# Minibinder swaps against a bacterial VOC family protein

The target was a bacterial VOC family protein.

Target sequence: MAHKICHIEIVSHDLEGTKDFYSKVFNWQCNDLMPNYGGWVPAEGELGGGFRVEEKTPELQRTLIYIHVDNIDEMLGTITANGGTQVMPKTKISDEHGSFALFLDPSGTCVGIWSQE

Starting binder: SELEKEFIELLKNAKSPKEAVQDFFDFMFEHADSPEEAREIYDTFQDFVKENPELKKYLKKNKRLRFAFIRLIKMMENPELFRFYRRYLRRR

Predicted complex (target, then binder):
């Protein structure tokens, strides 16, 4: 069964400006979770996401997705066997929120994976 | 530690799980002057959650928070990101 995207992040350099843009243009219901991390409330059954505040750099990747997987270490093994590169190992968030990892796909795009386990 | 003791007292006085989470974020922004202090605050919160079933239940239901916590973890593990975050907050 295909793994689902469970989160999306859009980079912001000015959280208030970003929330204003997406609210005005796309009618998104935007709020803050932390002063450097906001988001939008998805419609029921739709994908939610965040606005991640970052410093401008030439190499900054501006969109990050997280893909739900059943087992992070097993998936990191599959990723590396298929031309991907681990960037951040399995890292526990908390007992309630599981763990995550980061990898680069063969083209160098950074992608996250997340699991409750 | 004195920081840990102050934070635990704040959490004990929270009137709801939602308030406790808000108090955690507020305390982090007010008091973490280094990645090490941020880690101490984060770990103290997680230990407090283990002893508080209603807060644990609230966090389990509130899945959006997992990504805010990931952001905090990245800040604690990257000194350059932590310093940028501190500068960004001062401009507000």
């Amino acid at each position: 069964m295909a793994h689902k995207i469970c989160h999306i992040e859009i980079v912001s350099h000015d959280l208030e400006g970003t929330k204003d843009f997406y609210s005005k243009v796309f009618n998104w219901q935007c709020n803050d979770l932390m002063p450097n991390y906001g988001g939008w409330v998805p419609a029921e059954g739709e994908l939610g996401g965040g606005f991640r505040v970052e410093e401008k750099t030439p190499e900054l990747q501006r969109t990050l997705i997280y893909i739900h997987v059943d087992n992070i270490d097993e998936m990191l093994g599959t990723i590396t066997a298929n031309g991907g590169t681990q960037v951040m190992p399995k890292t526990k968030i908390s007992d309630e929120h599981g763990s995550f990892a980061l990898f680069l796909d063969p083209s160098g795009t950074c992608v996250g994976i997340w699991s409750q386990e | 530690s004195e920081l840990e003791k102050e934070f635990i007292e704040l959490l004990k006085n929270a009137k709801s799980p939602k308030e406790a989470v808000q108090d955690f974020f507020d305390f982090m922004f007010e008091h973490a002057d280094s990645p090490e202090e941020a880690r101490e605050i984060y770990d103290t919160f997680q230990d407090f959650v283990k002893e508080n079933p209603e807060l644990k239940k609230y966090l389990k239901k509130n899945k959006r928070l997992r990504f805010a916590f990931i952001r905090l973890i990245k800040m604690m593990e990257n000194p350059e990101l932590f310093r940028f975050y501190r500068r960004y907050l001062r401009r507000r």

All structures and binding effects here are model predictions, not experimental findings.

## The sixth helix and position 77

The first variant made the swap Leu89Tyr in the binder's sixth helix, where leucine rested against target Pro35. Following this swap, the complex showed essentially unchanged predicted binding, and the starting design remained the template. Tyrosine also lay against Pro35, which suggested that either side chain could cover the proline ring.

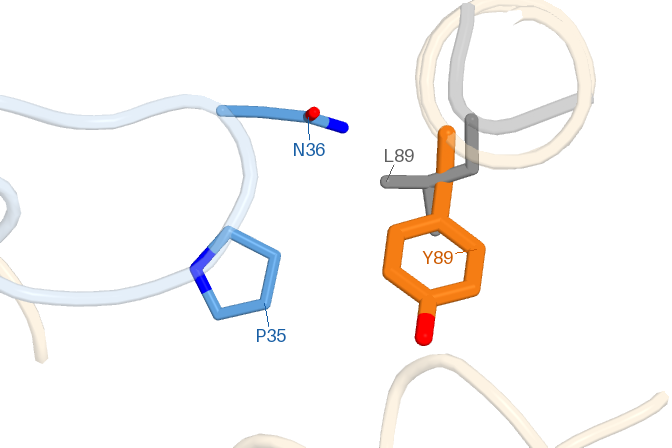
Leu89Tyr beside target Pro35 and Asn36, with the old side chain in gray, the new one in orange and target residues in blue. Throughout, dashed lines are the polar contacts of just the one model drawn; the text goes by what most predictions agree on, which may be fewer bonds.

Tyr85Lys replaced a ring in the same helix that packed against target Asn36. Under this swap, predicted affinity moved downward. No reliable pose emerged, so the cause was uncertain, though a flexible, charged lysine may have been a poor partner for the neutral amide.

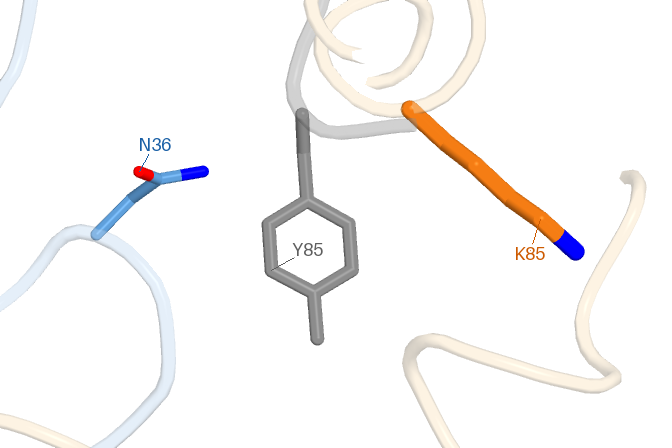
Tyr85Lys with target Asn36.

Glu77Leu altered a fifth-helix residue that only grazed target Met88 and Thr91. Swapping in leucine left a much weaker predicted binder, with no dependable placement on the target. The glutamate's sparse contacts did not explain so large a loss.

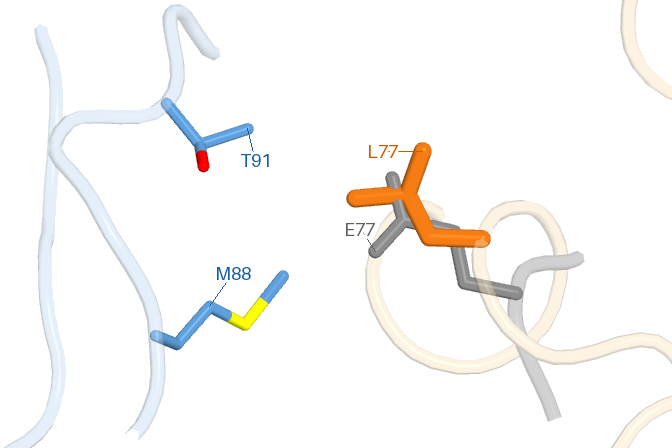
Glu77Leu near target Met88 and Thr91.

The next variant paired Glu77Phe, again near target Met88 and Thr91, with Leu89Arg, at the contact with target Pro35. Following these swaps, modelled binding was severely impaired, and the pose was uncertain. Neither swap could be blamed alone, although both variants with a hydrophobic residue at 77 had now fared badly.

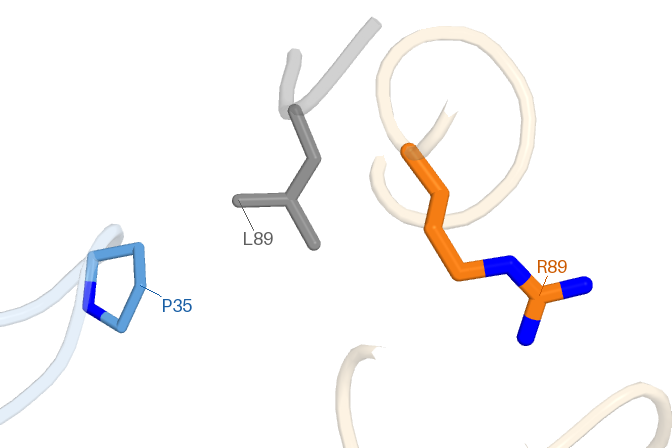
Leu89Arg near target Pro35, with the variant laid onto the earlier design's pose.

## Around target Met34 and Tyr37

Ala68Pro, in the fifth helix, came together with Tyr85Gln. The alanine had touched target Leu33 and Met34, and the tyrosine target Asn36. Under the pair, predicted affinity moved upward, and this variant became the template. Pro68 kept the alanine's partners and reached target Tyr37, while Gln85 hydrogen-bonded to Asn36 and the backbone of target Val53. Fuller nonpolar packing and a well-matched amide were both plausible reasons, but their shares could not be separated.

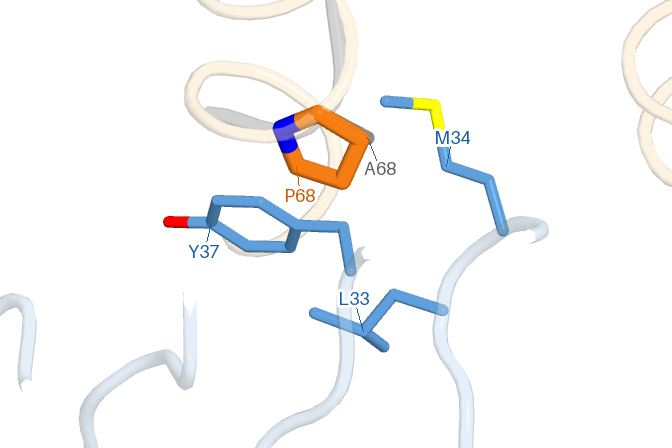
Ala68Pro with target Leu33, Met34 and Tyr37.

Arg71His shortened a fifth-helix side chain with many partners. Arginine lay against target Met34, Tyr37 and the like-charged Arg52, hydrogen-bonded to the Val53 backbone, and formed a salt bridge with Glu54. Swapping in histidine left a weaker predicted binder. It retained only the packing on Tyr37 and Arg52, so arginine's reach and polar bonds apparently outweighed any repulsion from Arg52.

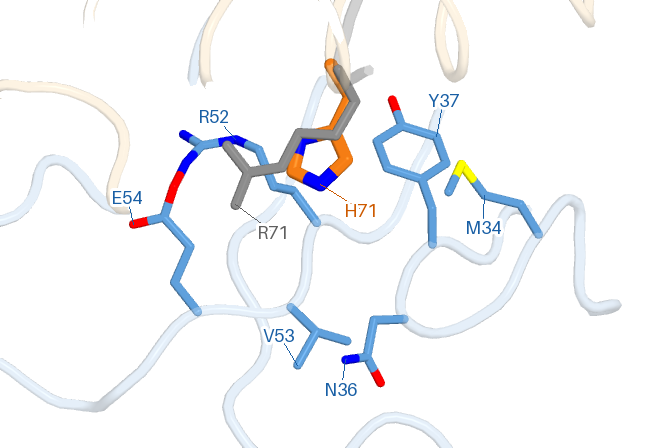
Arg71His among target Met34, Tyr37, Arg52, Val53 and Glu54.

Pro68Lys replaced the template's proline, which sat against target Leu33, Met34 and Tyr37. Following this swap, computed binding was greatly impaired, and no trustworthy pose was found. This largely nonpolar patch had accommodated alanine and proline, and probably had little tolerance for a long, charged side chain.

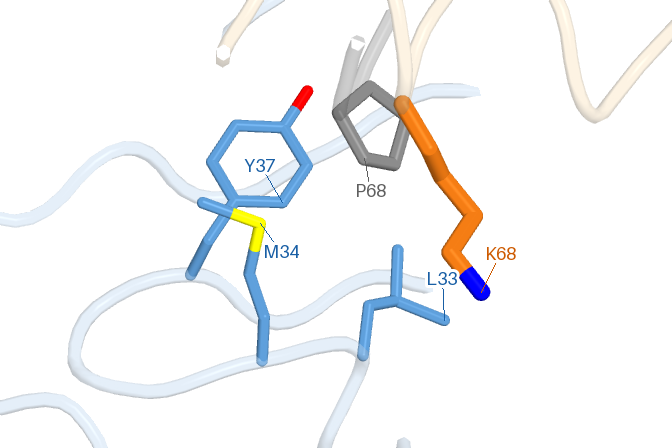
Pro68Lys with target Leu33, Met34 and Tyr37.

## The aromatic contacts

Phe67Trp enlarged a fifth-helix ring that packed against target His7, Tyr37 and Tyr66. Under this swap, predicted affinity rose, and Trp67 joined the template. Tryptophan kept those partners, extended to target Cys6 and Trp114, and hydrogen-bonded to His7. Its indole likely filled this aromatic site more completely while supplying a hydrogen-bond donor that phenylalanine lacks.

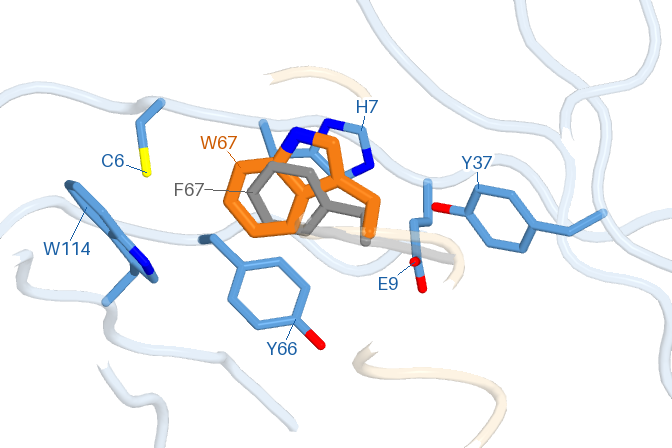
Phe67Trp among target Cys6, His7, Tyr37, Tyr66 and Trp114.

Phe84Leu and Tyr88His were combined in the binder's sixth helix. The phenylalanine had covered target Val53, Glu54 and Glu55, while the tyrosine touched Val53 and hydrogen-bonded to the backbone of target Leu15. Swapping in both left a far weaker predicted binder. Leu84 merely brushed Glu55, and His88 packed along Val53 to Glu55 without the bond to Leu15. The smaller side chains seemed unable to span the same surface, though either swap could have dominated.

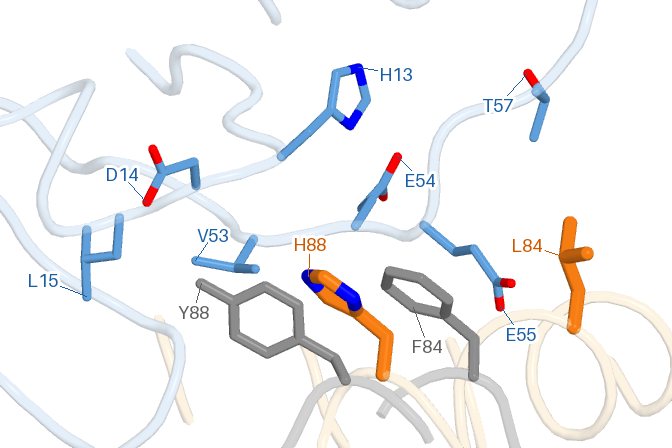
Phe84Leu and Tyr88His near target Leu15, Val53, Glu54 and Glu55.

Trp67Tyr exchanged the indole that touched target Cys6, His7, Tyr37, Tyr66 and Trp114 for a phenol. Following this swap, predicted binding was sharply impaired. Tyrosine made only the contacts phenylalanine had made, losing Cys6, Trp114 and the hydrogen bond to His7. A single ring, even with a hydroxyl, appeared to be no substitute for tryptophan's size and shape.

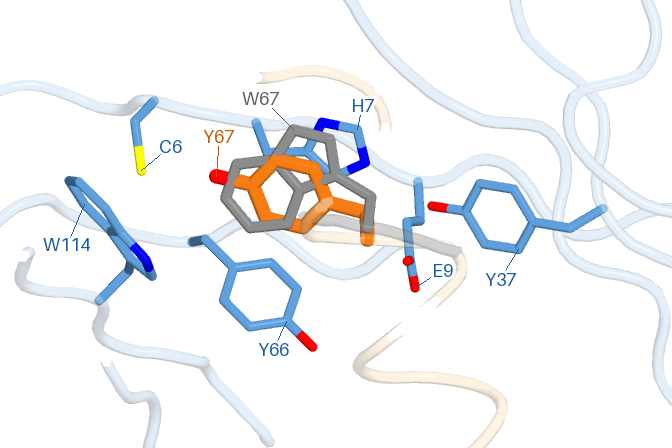
Trp67Tyr among target Cys6, His7, Tyr37, Tyr66 and Trp114.

## Near target His97 and Leu33

Leu65Pro changed a residue early in the fifth helix that made only glancing contact with target His97. Under this swap, modelled affinity fell steeply. Proline grazed His97 too, so the local contact offered no explanation. Elsewhere, binder Arg71 lost target Met34 and binder Phe84 lost target Val53, hinting that the swap had shifted how the helices sat.

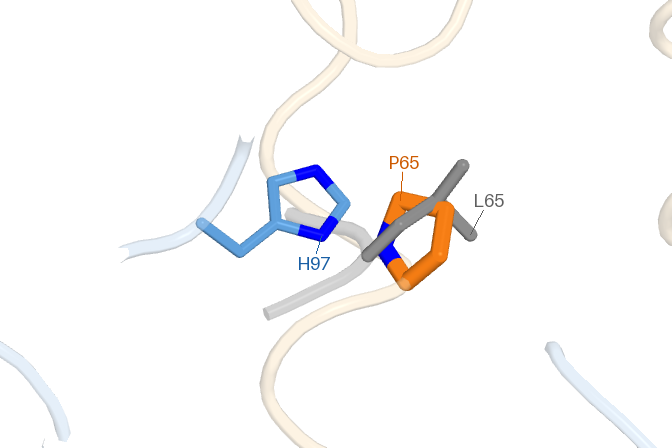
Leu65Pro near target His97.

Phe25Trp, in the second helix, was paired with Lys50Ala, in the third. The phenylalanine packed against target Leu33 and Met34, whereas the lysine scarcely reached target Asp95. Swapping in the pair left a much weaker predicted binder without a credible pose. Tryptophan may have crowded the nonpolar patch, but the loss of the lysine could also have mattered.

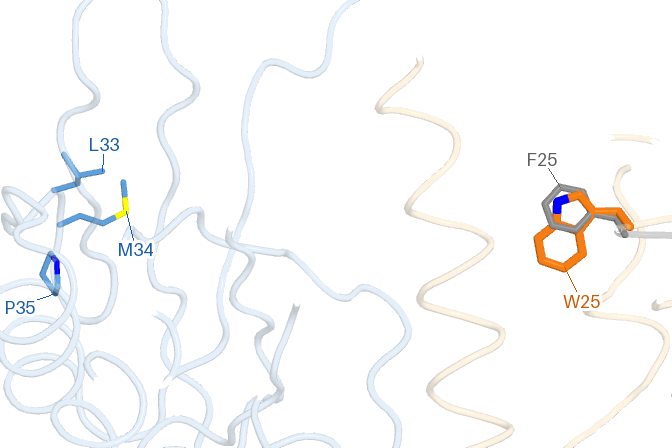
Phe25Trp with target Leu33, Met34 and Pro35.

Phe69His replaced a fifth-helix ring lying against target Ile93 and His97. Following this swap, computed binding was heavily impaired, and the binder could not be placed with confidence. The smaller, more polar imidazole was probably a poorer cover for the hydrophobic isoleucine.

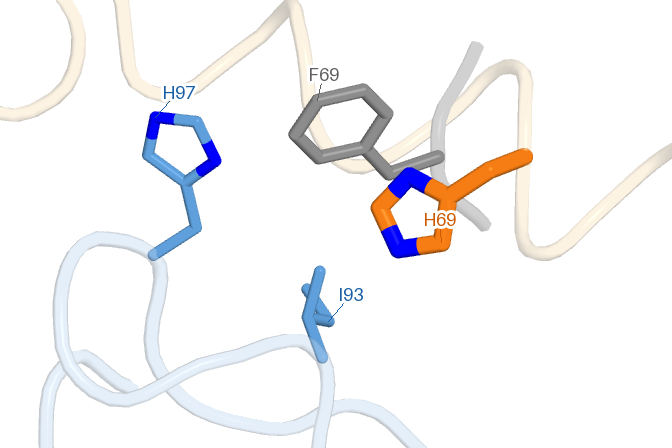
Phe69His near target Ile93 and His97, with the variant laid onto the earlier design's pose.

Arg64Gln came with Pro68Ala, which restored the starting residue at 68. Binder Arg64 had hydrogen-bonded to target Asn31 and the Trp40 backbone, and Pro68 had touched target Leu33, Met34 and Tyr37. Under these swaps, predicted affinity moved downward. Gln64 preserved the hydrogen bonds and added packing on Leu33, but Ala68 touched only Met34. That pointed toward the missing proline, although the loss of arginine's charge could not be excluded.

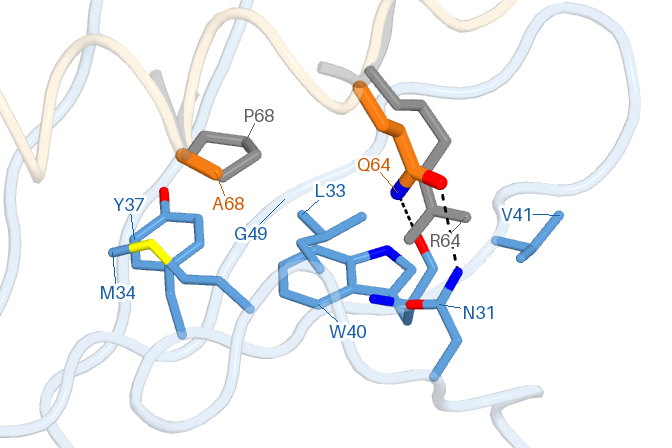
Arg64Gln and Pro68Ala with target Asn31, Leu33, Met34, Tyr37 and Trp40.

Arg64Asn was then combined with Arg87Leu. The first arginine bonded to target Asn31 and Trp40, and the second, in the sixth helix, formed a salt bridge with target Glu55. Swapping in both left a far weaker predicted binder. Asn64 only skimmed target Leu33, apparently too short for the bonds that arginine and glutamine had made. Leu87 packed against target Asn36 but could not replace the salt bridge. Either loss might have driven the decline.

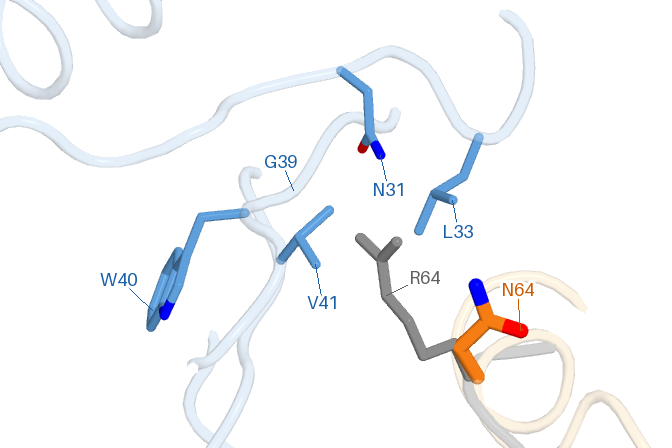
Arg64Asn near target Asn31, Leu33 and Trp40.

## Along the sixth helix

Leu89Tyr was tried again at the contact with target Pro35, now on the template carrying Trp67, Pro68 and Gln85. Following this swap, the complex showed improved predicted binding, and Tyr89 was carried forward. Tyrosine again lay on Pro35 and gained no new partner, so the contacts did not explain why the outcome differed. Aromatic rings often stack well on proline, and the intervening swaps may have let this one settle more favorably.

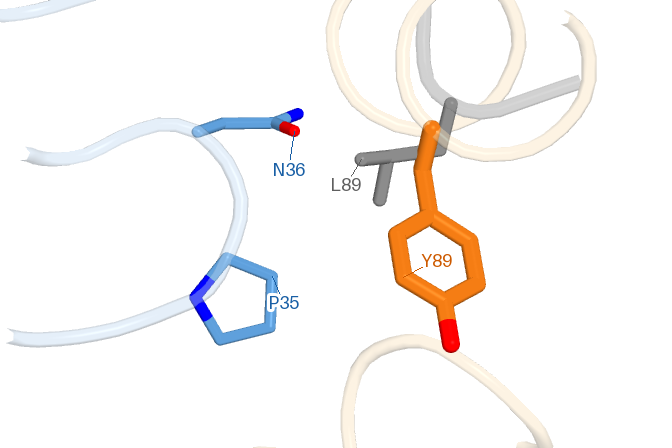
Leu89Tyr beside target Pro35 and Asn36.

Leu81Lys put a charge on a sixth-helix position that had only light contact with target Glu54. Under this swap, predicted affinity dropped. Lysine formed a salt bridge with Glu54 but also approached the positive target Arg52, and binder Phe29 and Arg71 lost their packing on target Met34. Repulsion and rearrangement probably cost more than the new bridge supplied.

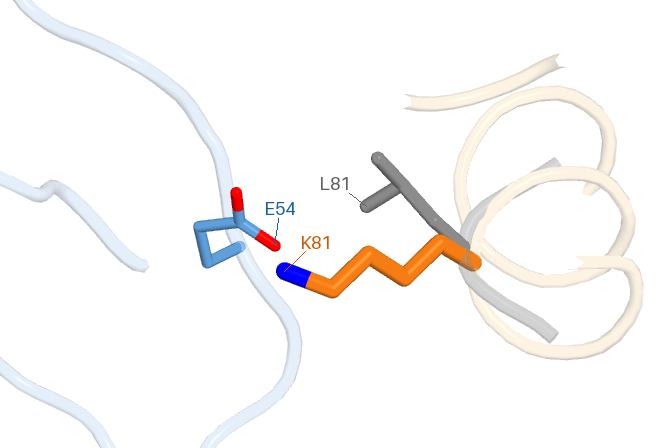
Leu81Lys with target Glu54.

## What the predictions favor

The best design carried Phe67Trp, Ala68Pro, Tyr85Gln and Leu89Tyr. It was predicted to bind far better than the starting design, with a confidently modelled interface.

Final binder: SELEKEFIELLKNAKSPKEAVQDFFDFMFEHADSPEEAREIYDTFQDFVKENPELKKYLKKNKRLRWPFIRLIKMMENPELFRFQRRYYRRR

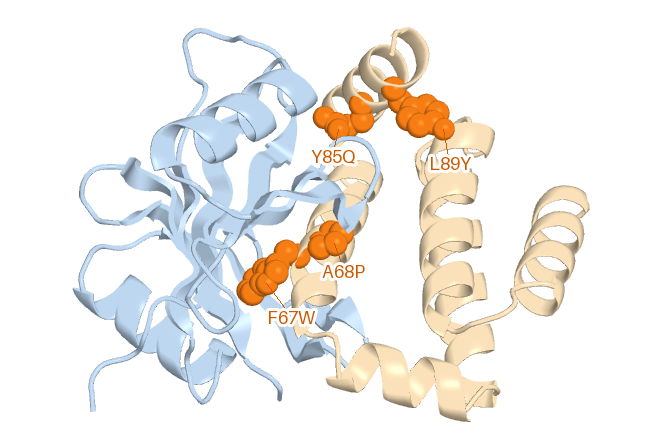
The final complex, with the target in pale blue, the binder in pale orange and the side chains that differ from the start as orange spheres.

The predictions favored a binder anchored by its fifth helix. The clearest preference was for tryptophan at 67, filling the site around target His7, Tyr37 and Trp114. Position 68 suited a compact, nonpolar residue against target Leu33 and Met34, with proline present in the best designs. Position 69 favored phenylalanine over histidine against target Ile93, and 71 favored a long arginine reaching target Glu54. Binder Phe29, Ile70, Leu72 and Ile73 added hydrophobic packing but were never varied.

On the sixth helix, the favored arrangement had glutamine at 85 bonding to target Asn36, and tyrosine at 89 on target Pro35, though the tyrosine helped only on the later template. Paired swaps gave more tentative support for keeping binder Phe25, Phe84 and Tyr88, a long polar residue at 64, and the Arg87 salt bridge to target Glu55.

The predictions disfavored lysine at 68, 81 or 85, proline at 65, and hydrophobic replacements for Glu77. Binder positions 65, 77 and 81 hardly touched the target, yet changing them lowered predicted binding, so light contact was no sign that a residue could be freely replaced.